A lone tryptophan, set in a helix among acidic and aliphatic neighbors, is the most distinctive residue of the site considered here on a bacterial PBS lyase.

The target sequence is: MGLILFPAYRESEKPRCPFCGQPFGRPPEIKPKYEGDFYKWVCPCGAVGAYDTTGHNLGDALMEAIAFAYDDDWEKALAMEADKDYEIKYLDSYHAGDHRVLGGKTYKSGLGAFVFVKLKNLKFLH

The starting binder, a minibinder of 89 residues, is: EIKIRFKKKFIIISGDVKEESKALRIIDYLKRKFKNLPFKVKMVRLRDGRIRFFLFVRNVKYLRRKFRKYRFRLRGKGNKSILIWKIRR

Backbone model:
Amino acid sequence: MGLILFPAYRESEKPRCPFCGQPFGRPPEIKPKYEGDFYKWVCPCGAVGAYDTTGHNLGDALMEAIAFAYDDDWEKALAMEADKDYEIKYLDSYHAGDHRVLGGKTYKSGLGAFVFVKLKNLKFLH
Amino acid sequence: EIKIRFKKKFIIISGDVKEESKALRIIDYLKRKFKNLPFKVKMVRLRDGRIRFFLFVRNVKYLRRKFRKYRFRLRGKGNKSILIWKIRR
């Protein structure tokens, strides 16, 4: 039997980009700087992050992140395919008050989530 | 479960399903129901494994008015039917 402890904060950690591991700062209040309903930003590694404050609208946040990665060219973003043209990663169980991600696969109602989109390298044709 | 959203450039119809095959059947139904509309289609996998499908069409006035008159619902888990009705005035 493993160690059974209930202090969820023991497993918490600062949020980091799931593509490069760099920490990122606390997302600002909701007002998006760009078109859309979700705060978005660019990680130094080139990945686009999008923040869903409730974790219940992450599919919509994902679509906005894809579009943002293509400079809000929605027509191009719609034509691109996951795993072929871009990669998607998630960061769950974000506690906004503490700016920490709760450990393990702990999912609780009311916790935020992030989705990250990173464009893949150019395709080479010849 | 099926949502209709009106963005600046697009009207977006979206929903979540457990399987890609069900998403494809719903997309096919919507394309047939609204024949000749040039829907663009996107599907993505959510973190819990479900498929989110999207249908996009340009947000022009005529289509905006058309789609405000509809409500879409998925019928039961084993049922392939989609319930569509106009909203009465």

Every structure described here, and every gain, loss or tie, is a computational estimate and not a measurement. Each mutant is made from the working design, the best binder up to that point, and is compared with it. Swaps are always in the binder. The starting sequence has no reliably modelled position on the target.

The first mutant combines K to R at position 40 with L to N at position 46, and its predicted interface is about as good as that of the starting design. Both positions lie in the binder's third strand. The binder cannot be placed with confidence before or after, so there are no contacts to compare, and neither swap is kept.

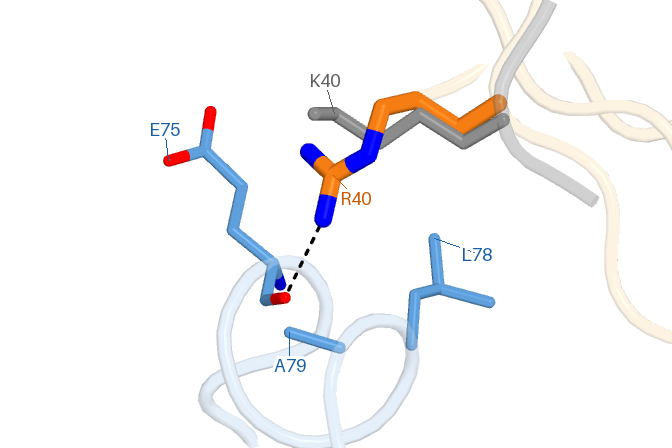
K to R at position 40 near target E75, L78 and A79, with the old side chain in gray, the new one in orange and target residues in blue. Dashes in these pictures mark polar contacts in a single prediction; the text goes by what most predictions agree on, which may be fewer bonds.

With I to V at position 12 and V to T at position 60, the modelled interaction is strengthened. The binder now adopts a defined pose, although neither V12, in its second strand, nor T60, in a loop, holds a steady contact with the target. The contacts do not explain the gain, and the swaps cannot be credited separately. Both enter the working design.

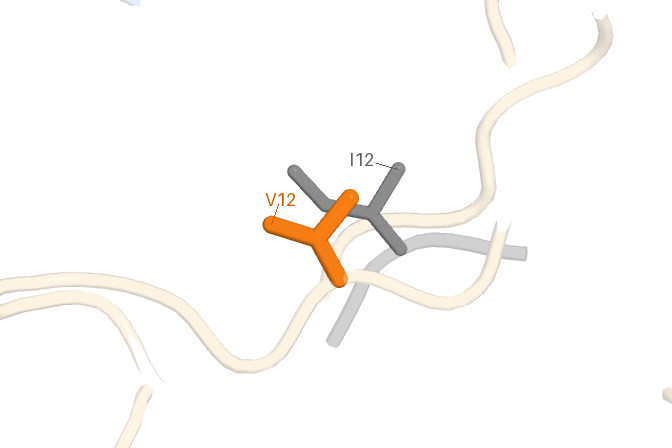
I to V at position 12, with no target residue near enough to draw.

The binder bearing R to K at position 5 and L to S at position 46 is predicted to underperform the working design. Binder R5, in the first strand, lies against target D60 and forms a salt bridge with it, while binder L46 only grazes target G59. The mutant has no dependable pose. Lysine keeps the charge but lacks arginine's broad guanidinium group, and serine gives up hydrophobic surface, so either swap could be responsible.

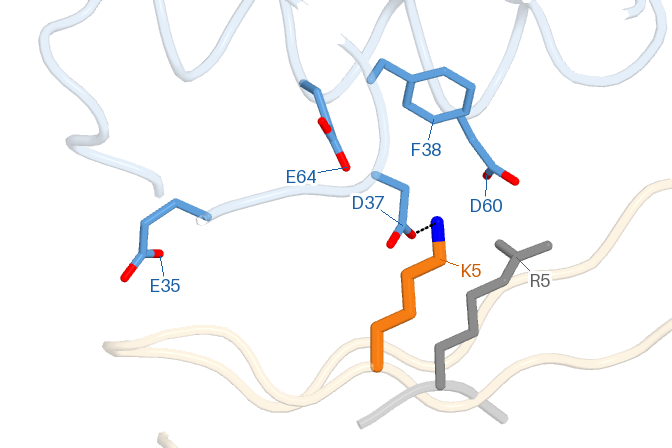
R to K at position 5, with target E35, D37, F38, D60 and E64.

Swapping R to L at position 47 has an unfavorable effect on predicted binding. This loop arginine rests on target Y90 and pairs with target D92. Leucine could offer the ring a hydrophobic surface but has no charge for the carboxylate, which may be why the pose becomes uncertain.

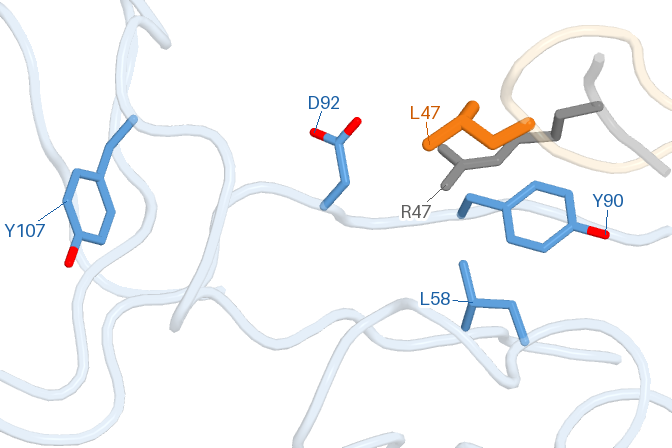
R to L at position 47, with target L58, Y90, D92 and Y107.

The mutant with F to L at position 6 is expected to bind less tightly than the working design. Binder F6, in the first strand, makes only glancing contact with target Y34, yet with leucine the model no longer settles on a pose. So faint a contact hardly explains the loss, and the ring may instead support the binder's own fold.

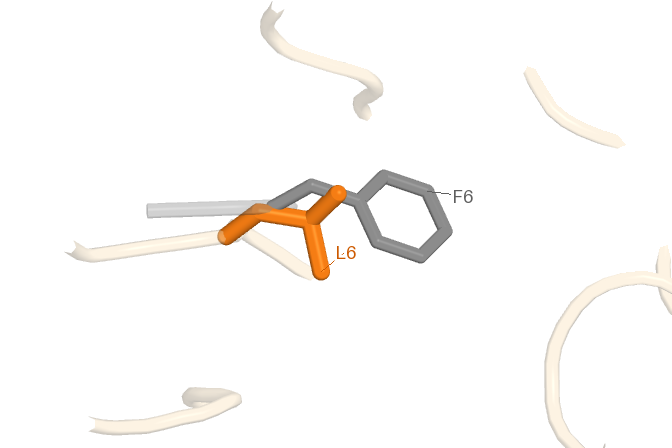
F to L at position 6, with no target residue within drawing range.

Changing R to K at position 47 gives a mutant that is predicted to bind worse. The arginine's contacts with target Y90 and D92 give way to an unreliable pose even though the positive charge remains. Taken with the leucine result, this suggests that the site needs the flat guanidinium group, which can lie on an aromatic ring while hydrogen bonding to a carboxylate.

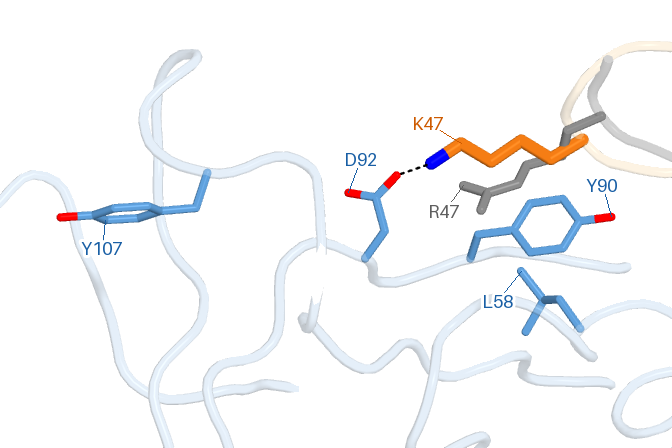
R to K at position 47, with target L58, Y90, D92 and Y107.

For L to D at position 46 together with R to W at position 47, the predicted interface is poorer than that of the working design. Confidence in the pose is again lost. Tryptophan cannot replace the salt bridge to target D92, and aspartate puts a charge where leucine brushes target G59. The result fits the other swaps at position 47, but the share of each change is unknown.

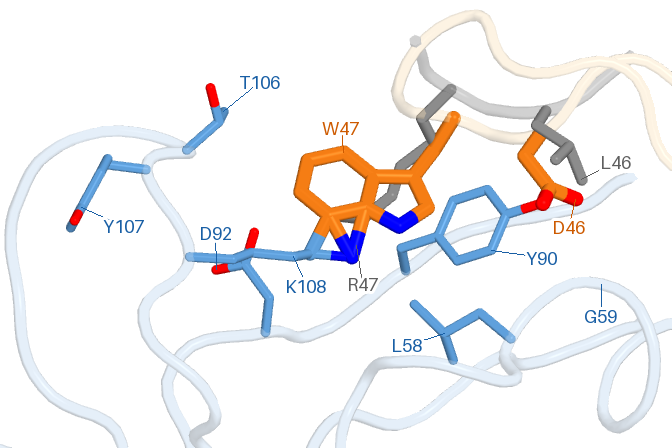
L to D at position 46 and R to W at position 47, with target L58, G59, Y90, D92 and Y107.

In the mutant with R to N at position 52, the computed interaction grows stronger. Binder R52, in the fourth strand, touches target G59 and forms a salt bridge with target D60, whereas asparagine keeps only the G59 contact. Elsewhere, binder K3 gains a hydrogen bond to target N57, binder S14 gains one to D60, and binder F54 reaches G59. The shorter polar side chain probably lets the sheet settle against this helix, which would repay the lost salt bridge. The swap is carried forward.

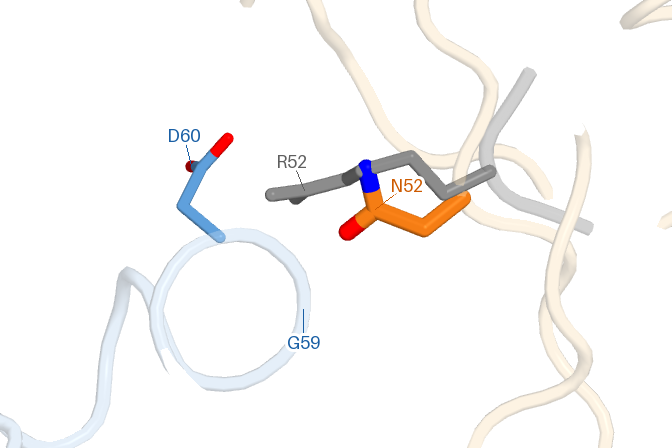
R to N at position 52, with target G59 and D60.

A binder carrying V to M at position 44 outperforms the working design in the prediction. Valine, in the third strand, contacts target L62, and methionine extends to target M63 as well. Binder F10 also comes to rest on target E75, while binder F54 leaves G59. A larger nonpolar side chain appears to fill this hydrophobic face of the helix better, and M44 joins the working design.

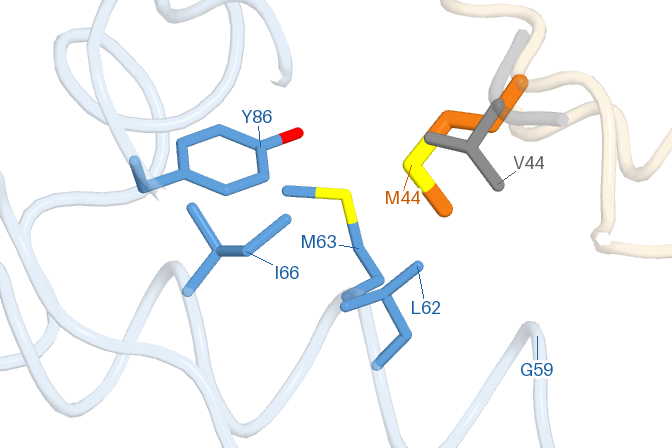
V to M at position 44, with target G59, L62, M63, I66 and Y86.

The effect of F to L at position 56 is favorable for modelled binding. Phenylalanine, in the fourth strand, lies against target M63, W74 and L78. Leucine keeps W74 and L78 and exchanges M63 for E75, while binder K40 loses its contact with L78. A compact aliphatic group may fit beside the target's tryptophan more easily than a rigid ring does. This swap is also retained.

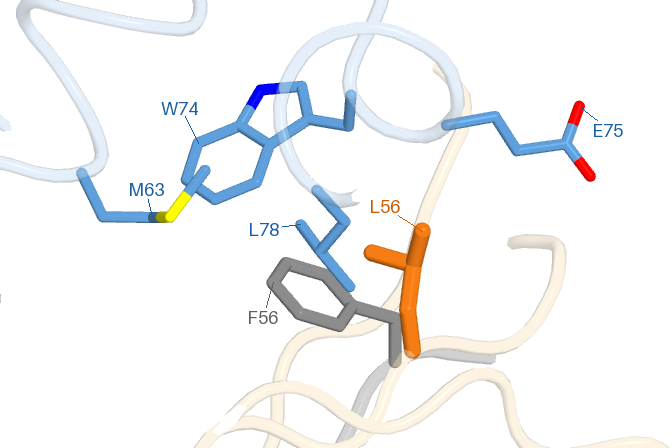
F to L at position 56, with target M63, W74, E75 and L78.

The mutant with F to R at position 54 is predicted to bind far less tightly. Binder F54, in the same strand, covers target D60 and M63. Arginine contacts M63 and L78 and makes no salt bridge with D60, so its charge probably sits uncompensated on a hydrophobic patch. Binder D16 also ends up near the like charge of D60, and binder M44 and L56 lose target M63 and E75, respectively.

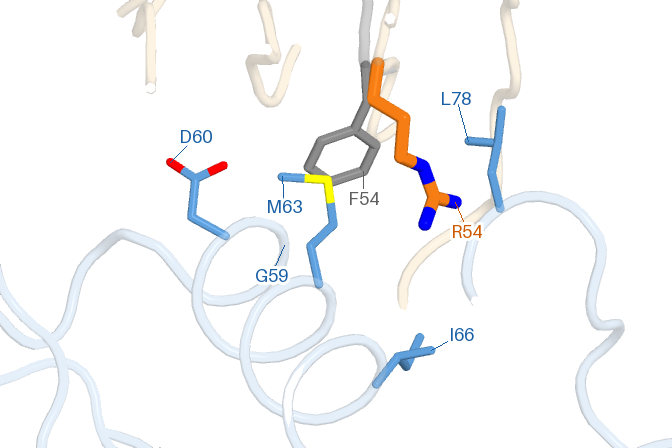
F to R at position 54, with target G59, D60, M63, I66 and L78.

With M to I at position 44, the binder is expected to bind about as well. Isoleucine keeps target L62 but not M63, and binder K42 loses its hydrogen bond to the backbone of target L78. The earlier gain over valine may therefore owe more to added hydrophobic bulk than to the M63 contact itself. The working design keeps methionine.

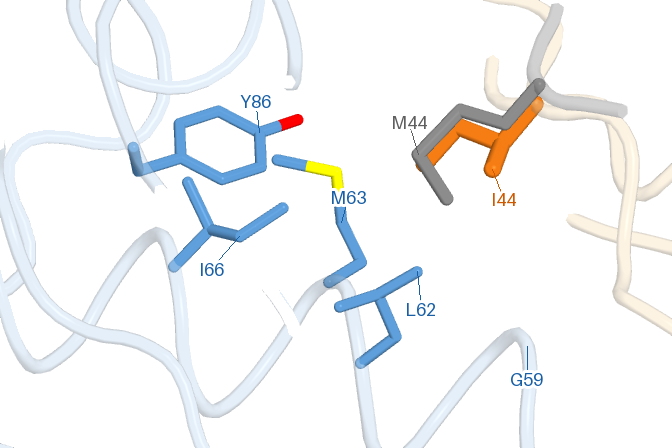
M to I at position 44, with target G59, L62, M63, I66 and Y86.

Pairing K to S at position 3 with N to S at position 79 gives a predicted interface on a par with the working design. Binder K3, in the first strand, hydrogen bonds to target N57 and forms a salt bridge with target D60, whereas serine only skims D60. Position 79, in a loop, has no lasting target contact in either form. The K3 contacts seem dispensable, perhaps because binder R5 also pairs with D60. Neither swap is adopted.

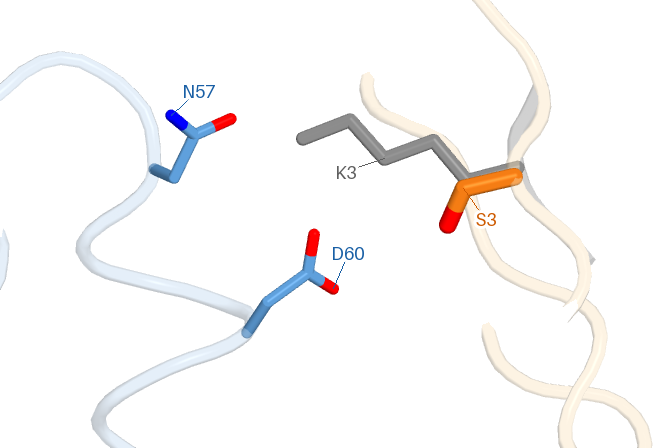
K to S at position 3, with target N57 and D60.

When M to L at position 43 accompanies L to M at position 46, the modelled interaction is strengthened. Both lie in the third strand, but position 43 makes no steady contact before or after. At position 46, leucine touches only target G59, while methionine spreads over target L58, G59 and L62. This wider hydrophobic contact is a plausible source of the gain, although no mutant isolates it. Both swaps pass into the working design.

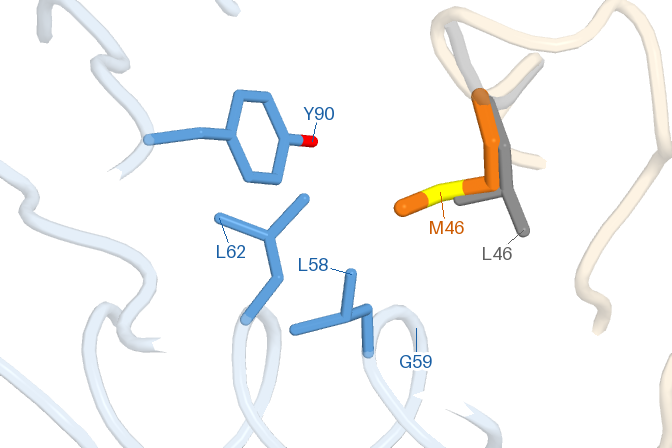
L to M at position 46, with target L58, G59, L62 and Y90.

The binder bearing R to K at position 73 is computed to perform like the working design. Neither side chain, in the fifth strand, engages the target consistently, and the charge is unchanged. The swap is not kept.

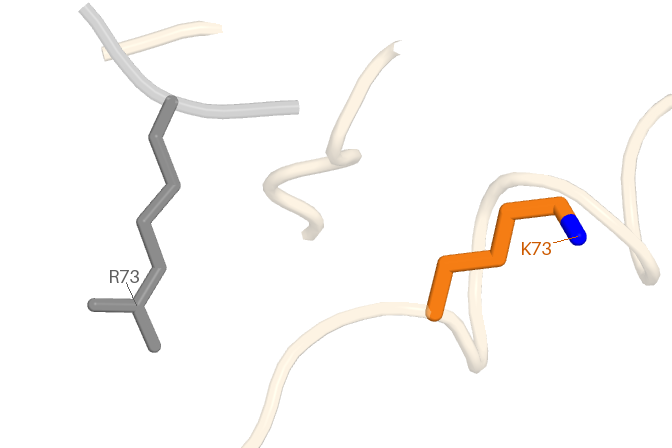
R to K at position 73, with the old binder laid onto the new pose and no target residue close enough to draw.

Combining R to L at position 5 with L to Y at position 56 is strongly unfavorable for predicted binding. In the working design, binder R5 forms salt bridges with target D37, D60 and E64, whereas leucine merely leans on target E35. Tyrosine at position 56 keeps target E75 and L78 but loses W74. Binder K42 gains target M63, but binder K7 loses its salt bridge to D37 and binder K40 no longer lies on E75. Removing a charge from the acidic cluster and restoring a ring beside W74 could both contribute.

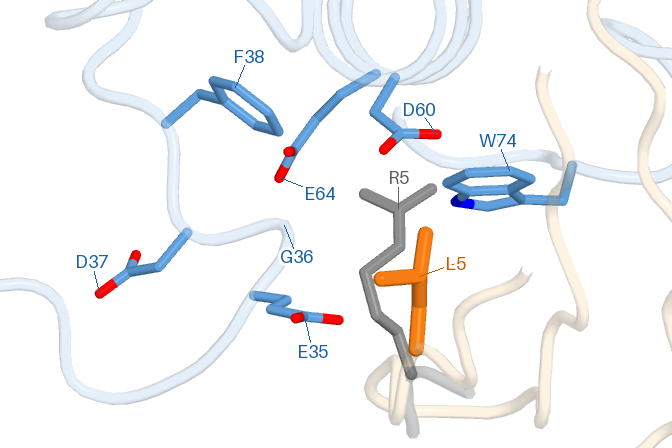
R to L at position 5, with target E35, D37, D60, E64 and W74.

The mutant with D to Q at position 16 and N to L at position 52 is expected to bind much less tightly. Binder D16, in the second strand, has no steady contact, and glutamine just reaches target G59. Leucine at position 52 touches G59 as asparagine does. Farther off, binder K7 loses target D37, binder F10 loses target W74, and binder M44 moves from target L62 to I66. The local contacts explain little, but these changes suggest that one or both swaps displace the sheet.

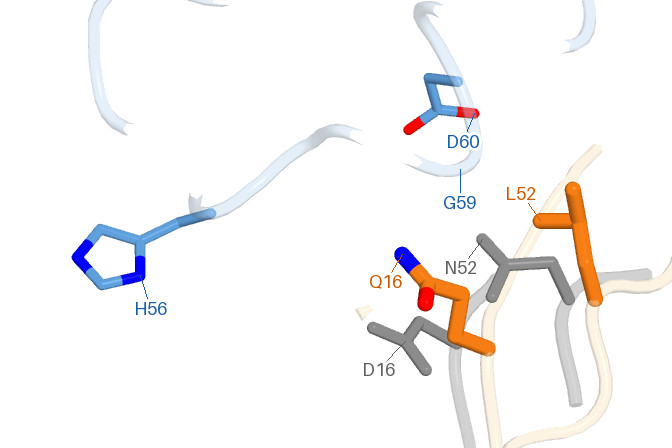
D to Q at position 16 and N to L at position 52, with target H56, G59 and D60.

Replacing the lysine, K to Y at position 42, yields a mutant predicted to bind far worse. Binder K42, in the third strand, lies along target L78 and hydrogen bonds to the backbone of L78 and M80, where a helix ends and a positive charge is generally welcome. Tyrosine keeps the packing but loses these bonds, which probably anchor this edge of the interface. Binder K7, F10 and F54 also lose target D37, W74 and D60, respectively, and binder E1 approaches the like charge of target E35. New contacts from binder K3 to E35 and F54 to W74 do not compensate.

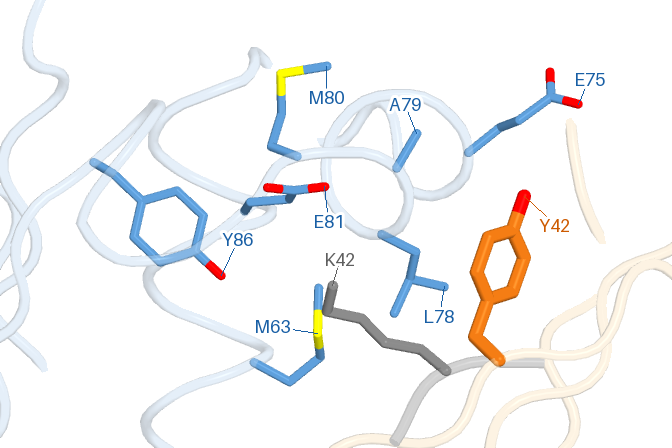
K to Y at position 42, with target M63, E75, L78, M80 and E81.

For F to M at position 54, the predicted interface falls below that of the working design. Methionine keeps target M63 but trades D60 for W74. Binder K3 gains packing on target E35, and binder R5 on target G36 and E64, while binder K7 loses its salt bridge to D37. The loss is smaller than with arginine, suggesting that nonpolar character helps here but that the flat ring fits best.

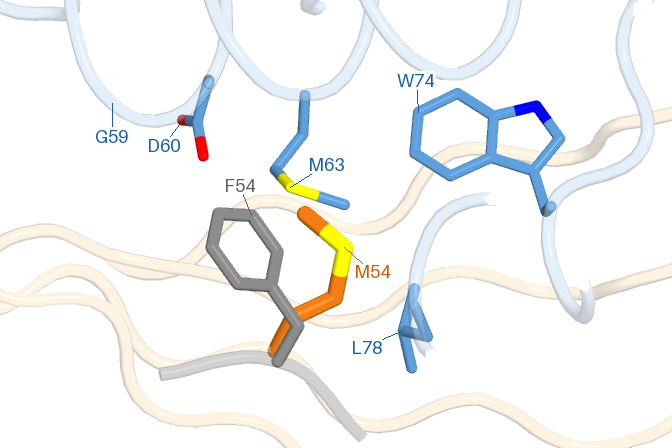
F to M at position 54, with target G59, D60, M63, W74 and L78.

The best design overall is the mutant that introduces L43 and M46, and it also carries V12, M44, N52, L56 and T60 from earlier swaps. It has a confidently modelled interface and is predicted to bind far better than the start.

Its sequence is: EIKIRFKKKFIVISGDVKEESKALRIIDYLKRKFKNLPFKVKLMRMRDGRINFFLLVRNTKYLRRKFRKYRFRLRGKGNKSILIWKIRR

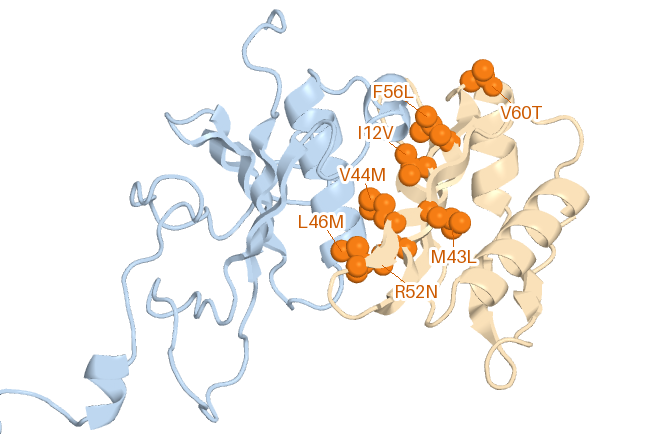
The final complex, with the target in pale blue, the binder in pale orange and side chains that differ from the start as orange spheres.

For this target, the predictions favor a sheet that lays nonpolar side chains across the helical surface from L58 to L78. Binder position 44 suits methionine or isoleucine against target L62, and methionine at position 46, tested only in a pair, covers target L58, G59 and L62. Position 54 prefers phenylalanine over target D60 and M63. Position 56 prefers leucine beside target W74, which binder F10 and V12 also contact. Near target G59, the small polar N52 is favored over arginine.

Around this core, the predictions favor positive charges in specific places. Binder R5 and K7 face the acidic cluster of target D37, D60 and E64, binder K40 pairs with target E75, and binder K42 bonds to the backbone of target L78 and M80. Binder R47 spans target Y90 and D92, where even lysine is a poor substitute. Positions 3 and 73 appear more tolerant. The changes to avoid are a charge at position 54, a ring in place of K42, loss of the F6 ring, replacement of R47 and, on the evidence of paired swaps only, replacement of R5.